The target is adenylyl-sulfate kinase.

Target sequence: MRVYWLTGLSAAGKTTLARELARRLRIKGEQVVLLDGDELREVFGAVSVNTDNHGRESRLALAFQYAHLCRILARQGLIVVIATISLFREIHTWNRKNLPGYFEVYLKVPIEELRRRDPKGIYRRFDAGELTDVAGLDLQVDEPEAADWVVEFQLGRSAEEIADELMNRLMEKNHEN

Starting minibinder sequence: MTRFQRVMQEFGRRLKEEMGASRKQILKNQAKVLKQLIKSVGGEDREELKRMYRETKRKIAAV

Predicted starting complex, target first:
Amino acid sequence: MRVYWLTGLSAAGKTTLARELARRLRIKGEQVVLLDGDELREVFGAVSVNTDNHGRESRLALAFQYAHLCRILARQGLIVVIATISLFREIHTWNRKNLPGYFEVYLKVPIEELRRRDPKGIYRRFDAGELTDVAGLDLQVDEPEAADWVVEFQLGRSAEEIADELMNRLMEKNHEN
Amino acid sequence: MTRFQRVMQEFGRRLKEEMGASRKQILKNQAKVLKQLIKSVGGEDREELKRMYRETKRKIAAV
Repeated sequence: MRVYWLTGLSAAGKTTLARELARRLRIKGEQVVLLDGDELREVFGAVSVNTDNHGRESRLALAFQYAHLCRILARQGLIVVIATISLFREIHTWNRKNLPGYFEVYLKVPIEELRRRDPKGIYRRFDAGELTDVAGLDLQVDEPEAADWVVEFQLGRSAEEIADELMNRLMEKNHEN
Repeated sequence: MTRFQRVMQEFGRRLKEEMGASRKQILKNQAKVLKQLIKSVGGEDREELKRMYRETKRKIAAV
């Protein structure tokens, strides 16, 4: 049983890596549930009636909803791959204690590169004053302190290459010598 | 009971216990999770989830 928690700021490549990891695990015969925090926000945002969906408290509450769903799925023998920002110390601590086979990957990308990528226009809209409460800008985040892998940014390294390294690291942990 | 049926049962139990959700609220939230899970899996799992989603929608209409 395993929960792959892929975290990082907007535009860090979490969704692309999650899709590639899920694909490779499925090829190996694993039953994988692929989750994305943006899509889950639509699901769980409707149940949060008394919190601001954009502030720290609201985002933390949503992140716990994602974590609980991951646990429920993993306890049924499903492999969970989730791509989410959810950069809160409270979440990282809870996940490590409570999620079966928790494996945390932090995609650490400099803000300058995130701004260059900006596939959803989030950073441009923030800079234009059209958007607030952006993680890593005006909304403080907690950088993971004990991620199983911190993926340092390298110019030109593809999501496929990152997924190759991830699969190798997973094999090293479970490899029979 | 299938794995996804157990997932929905446990999800519903938490909504009741932690949020005091009514039966109708539980069913509506279960439907939303099912809709997301349909997007998140493939093959026979997706077809099972679609059947569960339709059943859940029927239960909502009956409440």

All structures here are computed, and every verdict on binding comes from a prediction rather than a measurement.

## Trial 1: positions 4 and 7

Consequence of F4L/V7F: much weaker predicted binding, with no reliable pose. In the starting design, binder F4 rests on target V33 and L78, while binder V7 sits among target I72, L73 and Q76. Both replacements stay hydrophobic, so size is the likely problem: leucine may underfill one site, or phenylalanine may crowd the other.

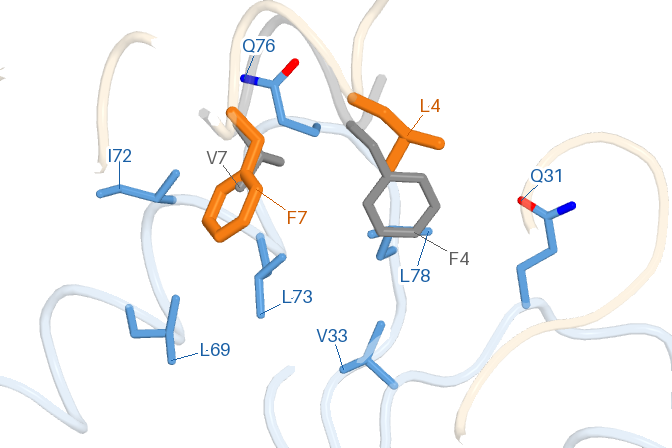
F4L/V7F near target V33, I72, L73, Q76 and L78, with old side chains gray, new ones orange and target residues blue. Each close-up shows one of several predicted models, with close polar atoms joined by dashes; the discussion ignores those that don't recur across predictions.

## Trial 2: positions 3, 36 and 40

The R3N/Q36Y/S40M variant is predicted to bind far worse, and its placement is uncertain. Originally, binder R3 hydrogen-bonds to target Q31, and binder Q36 to target E39. Binder S40 lies close against a target strand, bonding to the backbone of L34. Methionine lacks serine's hydroxyl and needs more room, a plausible cost, although the three replacements cannot be separated.

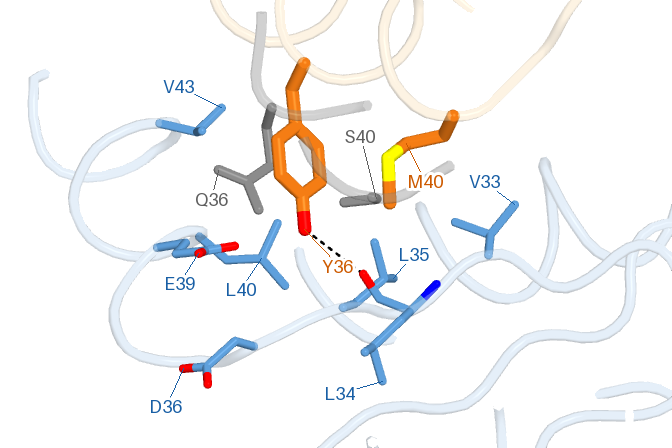
Q36Y and S40M near target L34, L35, E39 and V43.

## Trial 3: positions 4, 6 and 19

In the F4D/R6Q/M19I variant, the modelled interaction is greatly weakened, and no dependable pose emerges. Aspartate puts a charge where binder F4 covered hydrophobic target side chains, which is usually costly. The other replacements may disturb binder R6's hydrogen bond to target Q76 and binder M19's contact with target V47.

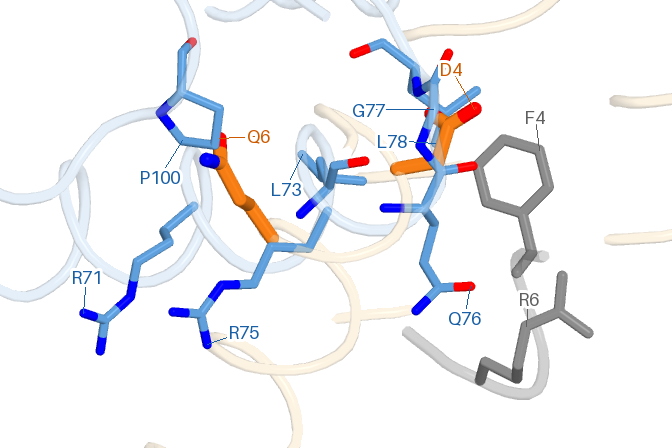
F4D and R6Q overlaid on the earlier pose, near target L73, Q76 and L78.

## Trial 4: positions 11, 19 and 37

Consequence of F11Y/M19F/L37W: a large predicted loss of binding, with no trustworthy arrangement. Binder F11, M19 and L37 originally touch target F44, V47 and L73, respectively. Every replacement adds bulk, suggesting that at least one of these hydrophobic contacts has little room to spare.

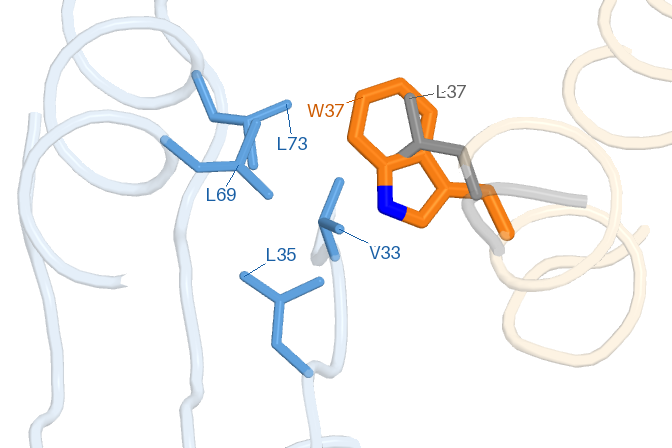
L37W near target V33, L35, L69 and L73.

## Trial 5: positions 6, 10 and 19

The R6K/E10R/M19L variant is expected to bind worse. The new side chains still touch target Q76, I72 and V47, respectively, but K6 lacks the hydrogen bond that R6 made to Q76. Elsewhere, binder Q36 leaves target V43 for E39, and binder K32 bonds to the backbone of target E42. The lost bond or the charge reversal at position 10 may outweigh these gains.

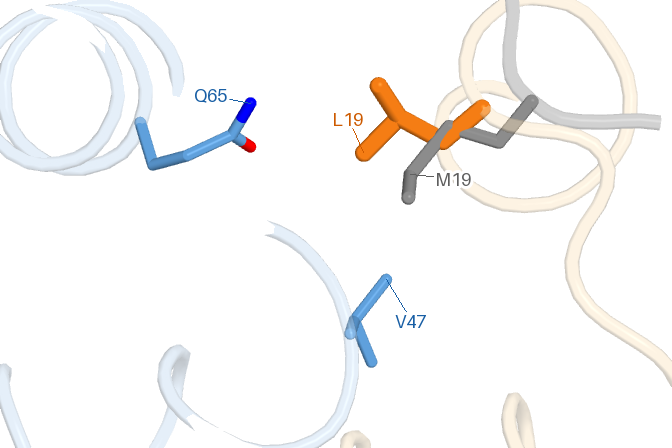
M19L near target V47 and Q65.

## Trial 6: positions 3 and 11

In the R3G/F11M variant, the predicted interaction is much weaker, and the binder cannot be placed reliably. Glycine removes the side chain that reached target Q31 and Q76, and it tends to destabilize helices. Methionine gives up the aromatic ring that met target F44. Either could account for the loss.

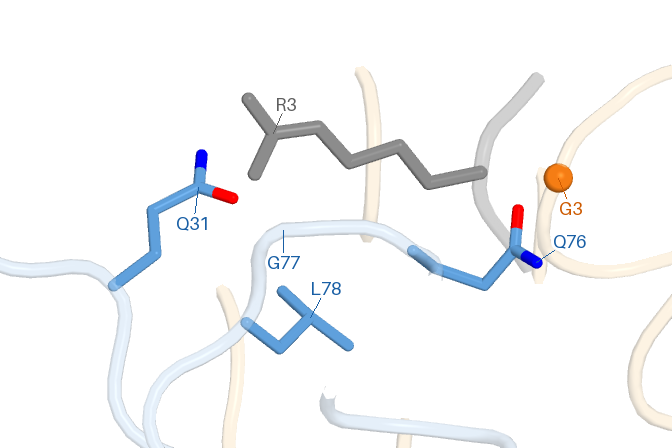
R3G near target Q31, Q76 and L78.

## Trial 7: positions 14, 33 and 41

Consequence of R14Q/V33E/V41I: far weaker computed binding, without a settled pose. Binder V33 only grazes target V43 and L69, but glutamate there would bring a charge to a greasy surface. Shortening binder R14 may also cost contact with target H68, while enlarging binder V41 may crowd target V33.

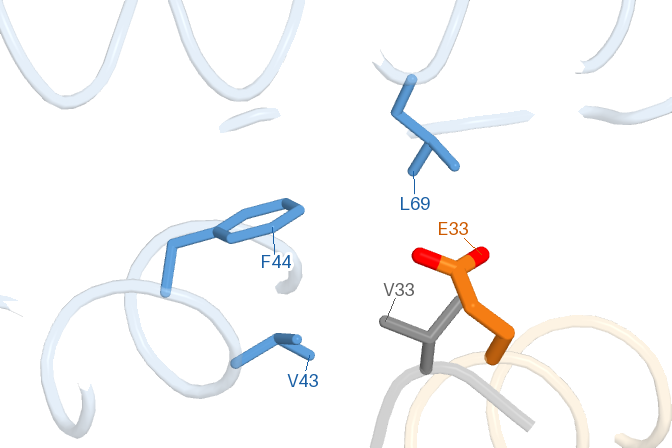
Binder V33E overlaid on the earlier pose, near target V43, F44 and L69.

## Trial 8: positions 4 and 6

The F4T/R6Q variant is predicted to bind much worse, again with an unresolved pose. Threonine is too small to cover target V33 and L78 as phenylalanine does. Three different replacements of binder F4 have now accompanied large losses, which suggests the ring matters, though none was tested alone.

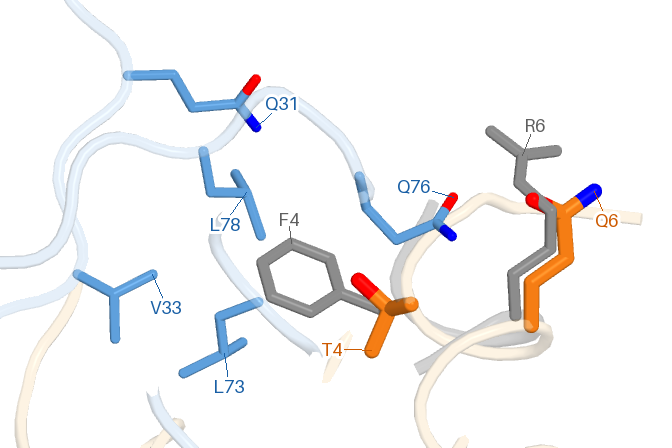
F4T and R6Q overlaid on the earlier pose, near target V33, Q76 and L78.

## Trial 9: positions 37 and 40

In the L37N/S40K variant, the modelled interaction is sharply weakened, with no credible placement. Asparagine is a polar substitute for a leucine that lay against target L73. Lysine, like methionine earlier, may be too long for the spot where binder S40 meets the backbone of target L34.

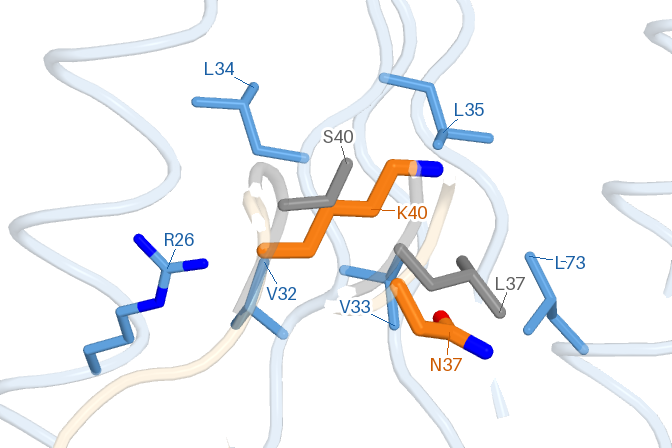
L37N and S40K overlaid on the earlier pose, near target R26, L34 and L73.

## Trial 10: positions 3, 37 and 45

Consequence of R3Q/L37Y/D45S: a steep fall in predicted binding, leaving the pose undetermined. Binder R3 and D45 both hydrogen-bonded to target Q31, and their shorter replacements may not reach it. Tyrosine may also fit poorly against target L73. The starting sequence remains the best design so far.

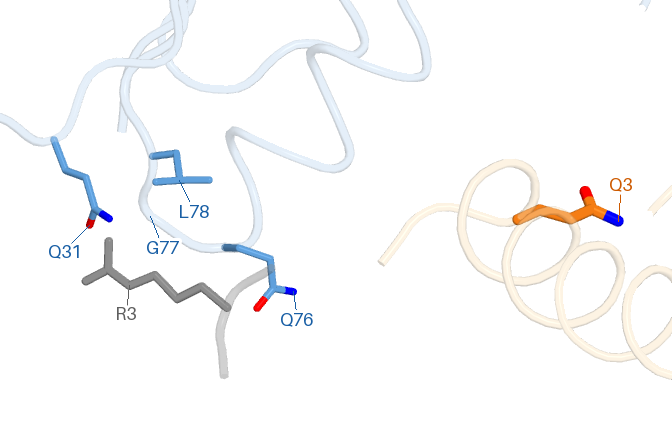
R3Q overlaid on the earlier pose, near target Q31, Q76 and L78.

## Trial 11: positions 14, 22 and 45

The R14Y/S22N/D45Q variant is predicted to bind better and becomes the best design so far. Binder Y14 gives up arginine's hydrogen bond to target H68 but lies against both H68 and Q65, so a broad ring may suit this helix surface. Binder Q45 keeps the bond to target Q31, and position 22 has no lasting contact before or after.

The pose also shifts. Binder F11 moves from target F44 to L69, binder N29 picks up F44, and binder K32 bonds to the backbone of target L40. The gain belongs to the set as a whole.

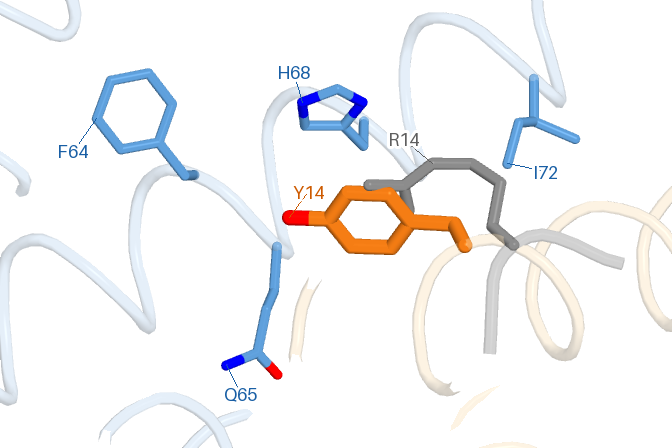
R14Y near target Q65 and H68.

## Trial 12: positions 32 and 36

In the K32R/Q36Y variant, the computed interaction is strengthened, and both replacements are carried forward. Like the glutamine before it, binder Y36 touches target L35 and L40 and hydrogen-bonds to target E39 and the D36 backbone. It adds packing against target E39 and V43, so tyrosine seems to offer more surface while keeping the polar links. Its presence in trial 2 shows how companions or background can mask a usable replacement.

Binder R32 trades lysine's backbone bond at target L40 for backbone bonds at E42 and V43. As the pose shifts, binder F11 returns to target F44, and binder R6 loses its bond to target Q76.

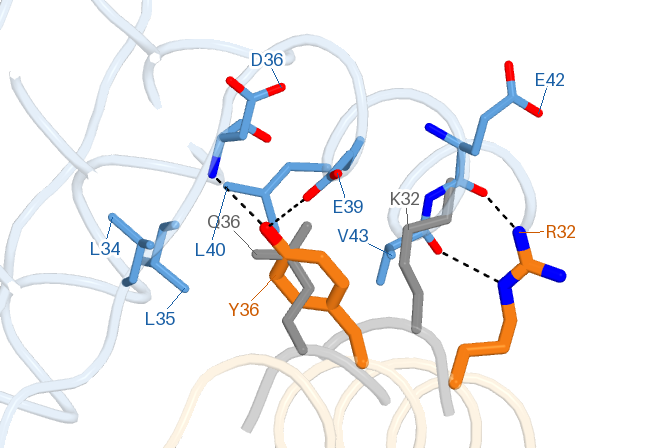
K32R and Q36Y near target L35, D36, E39, L40, E42 and V43.

## Trial 13: positions 3, 44 and 45

Consequence of R3L/E44Q/Q45E: predicted binding stays about the same, and the variant is not adopted. Binder L3 loses arginine's hydrogen bonds to target Q31 and the Q76 backbone but still packs against Q76 and L78. Binder E45 keeps the Q31 bond, binder R6 regains its Q76 bond, and position 44 loses only a glancing contact. Nonpolar contact may therefore be much of what position 3 supplies.

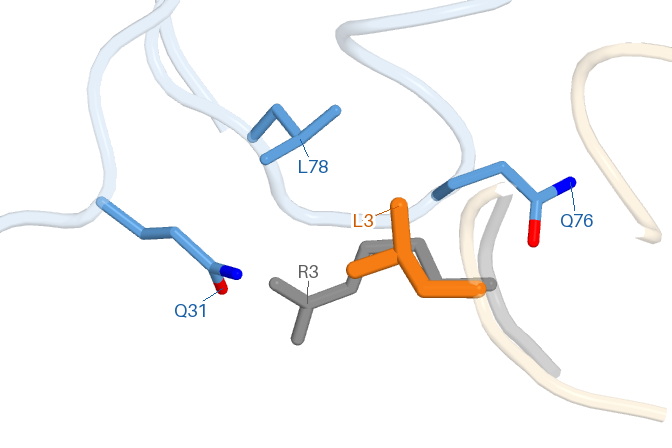
R3L near target Q31, Q76 and L78.

## Trial 14: positions 28, 29 and 38

The K28E/N29L/I38M variant is expected to bind better and becomes the best design so far. Where binder N29 touched target V47, L29 touches both F44 and V47, a natural hydrophobic match. Binder E28 only brushes V47, and M38 has no steady target contact, making leucine the likeliest contributor, though it is not isolated. Binder Q25 also gains contact with target V47, and binder S40 with target V33, while R32 loses its backbone bonds.

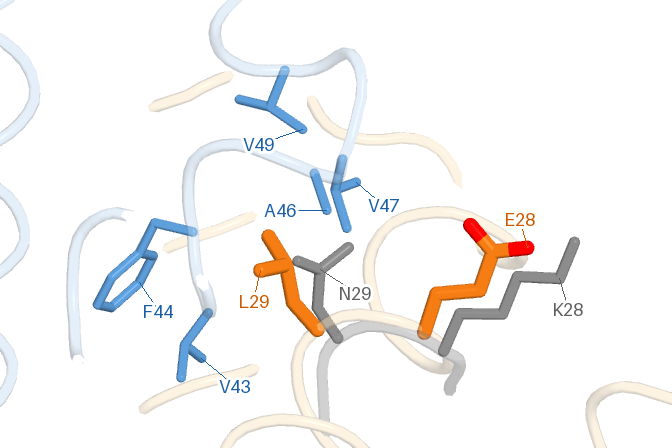
K28E and N29L near target F44 and V47.

## Trial 15: positions 36 and 39

In the Y36R/K39Q variant, the predicted interaction is weakened, so it is set aside. Binder R36 forms a salt bridge with target E42 and still touches V43, but loses tyrosine's contacts with L35, D36, E39 and L40. Binder Q39 loses lysine's salt bridge with target E39. The new charge pair apparently cannot repay these losses.

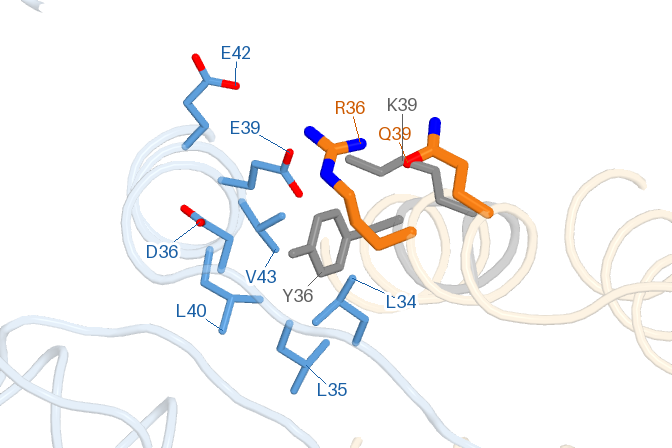
Y36R and K39Q near target L35, D36, E39, L40 and E42.

## Trial 16: positions 10, 29 and 32

Consequence of E10K/L29Q/R32W: weaker modelled binding, and the variant is dropped. Binder K10 still touches target I72. Binder Q29 keeps target F44 and V47 and adds a bond to the V43 backbone, while binder W32 adds target A46. The contacts alone do not explain the decline. Possible costs are a polar group on a hydrophobic patch and, as in trial 5, a positive charge at position 10.

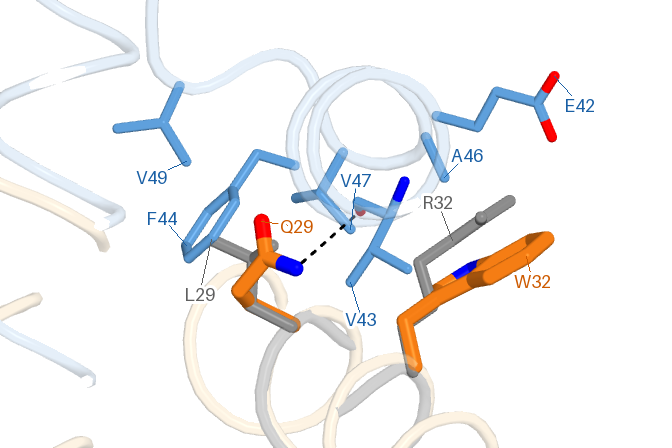
L29Q and R32W near target V43, F44, A46 and V47.

## Trial 17: positions 32 and 45

The R32M/Q45N variant is predicted to bind far worse and is not kept. Binder M32 touches target V43 as arginine did, and binder N45 still hydrogen-bonds to target Q31. One replacement removes a charge and the other shortens a side chain, but the contacts leave the large drop unexplained.

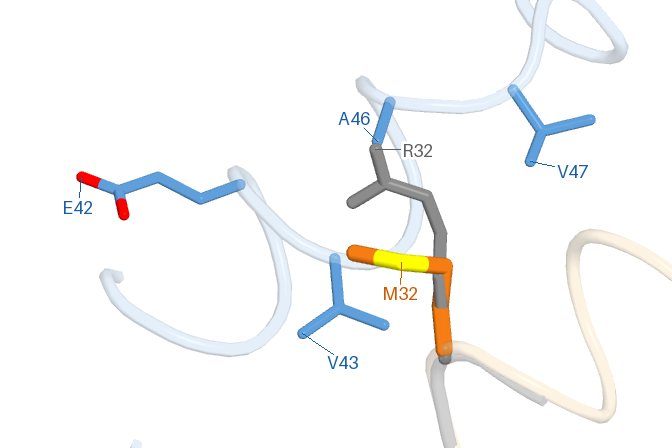
R32M near target E42, V43, A46 and V47.

## The resulting design and the target's preferences

The best design overall comes from trial 14 and carries R14Y/S22N/K28E/N29L/K32R/Q36Y/I38M/D45Q. It is predicted to bind far better than the start, with a confidently modelled interface.

Final sequence: MTRFQRVMQEFGRYLKEEMGANRKQILELQARVLKYLMKSVGGEQREELKRMYRETKRKIAAV

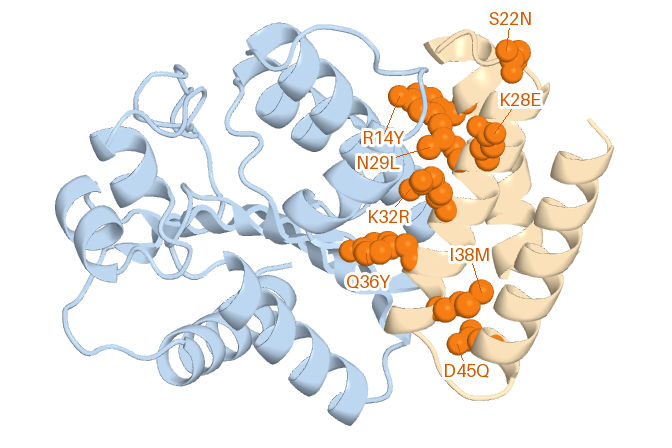
The whole final complex, with the target pale blue, the binder pale orange and side chains that differ from the start as orange spheres.

The predictions favor a closely fitted hydrophobic face on the binder's first helix: F4 against target L78, V7 against target I72, L73 and Q76, and F11 against target F44 and I72. Beyond these, they favor tyrosine at binder position 14 along target Q65 and H68, and leucine at 29 against target F44 and V47.

Around target L35 to V43, they favor tyrosine at binder position 36, combining packing with hydrogen bonds, lysine at 39 to pair with target E39, and arginine at 32. A small serine at 40 suits the target's L34 backbone. There is more latitude near target Q31, where binder L3 with E45 fares about as well as R3 with Q45.

The predictions disfavor variants that shrink binder F4, enlarge V7 or S40, make L37 polar or bulky, put a positive charge at 10 or a negative one at 33, or use serine or asparagine at 45. Because every trial combines replacements, these are tendencies rather than proven effects of single residues.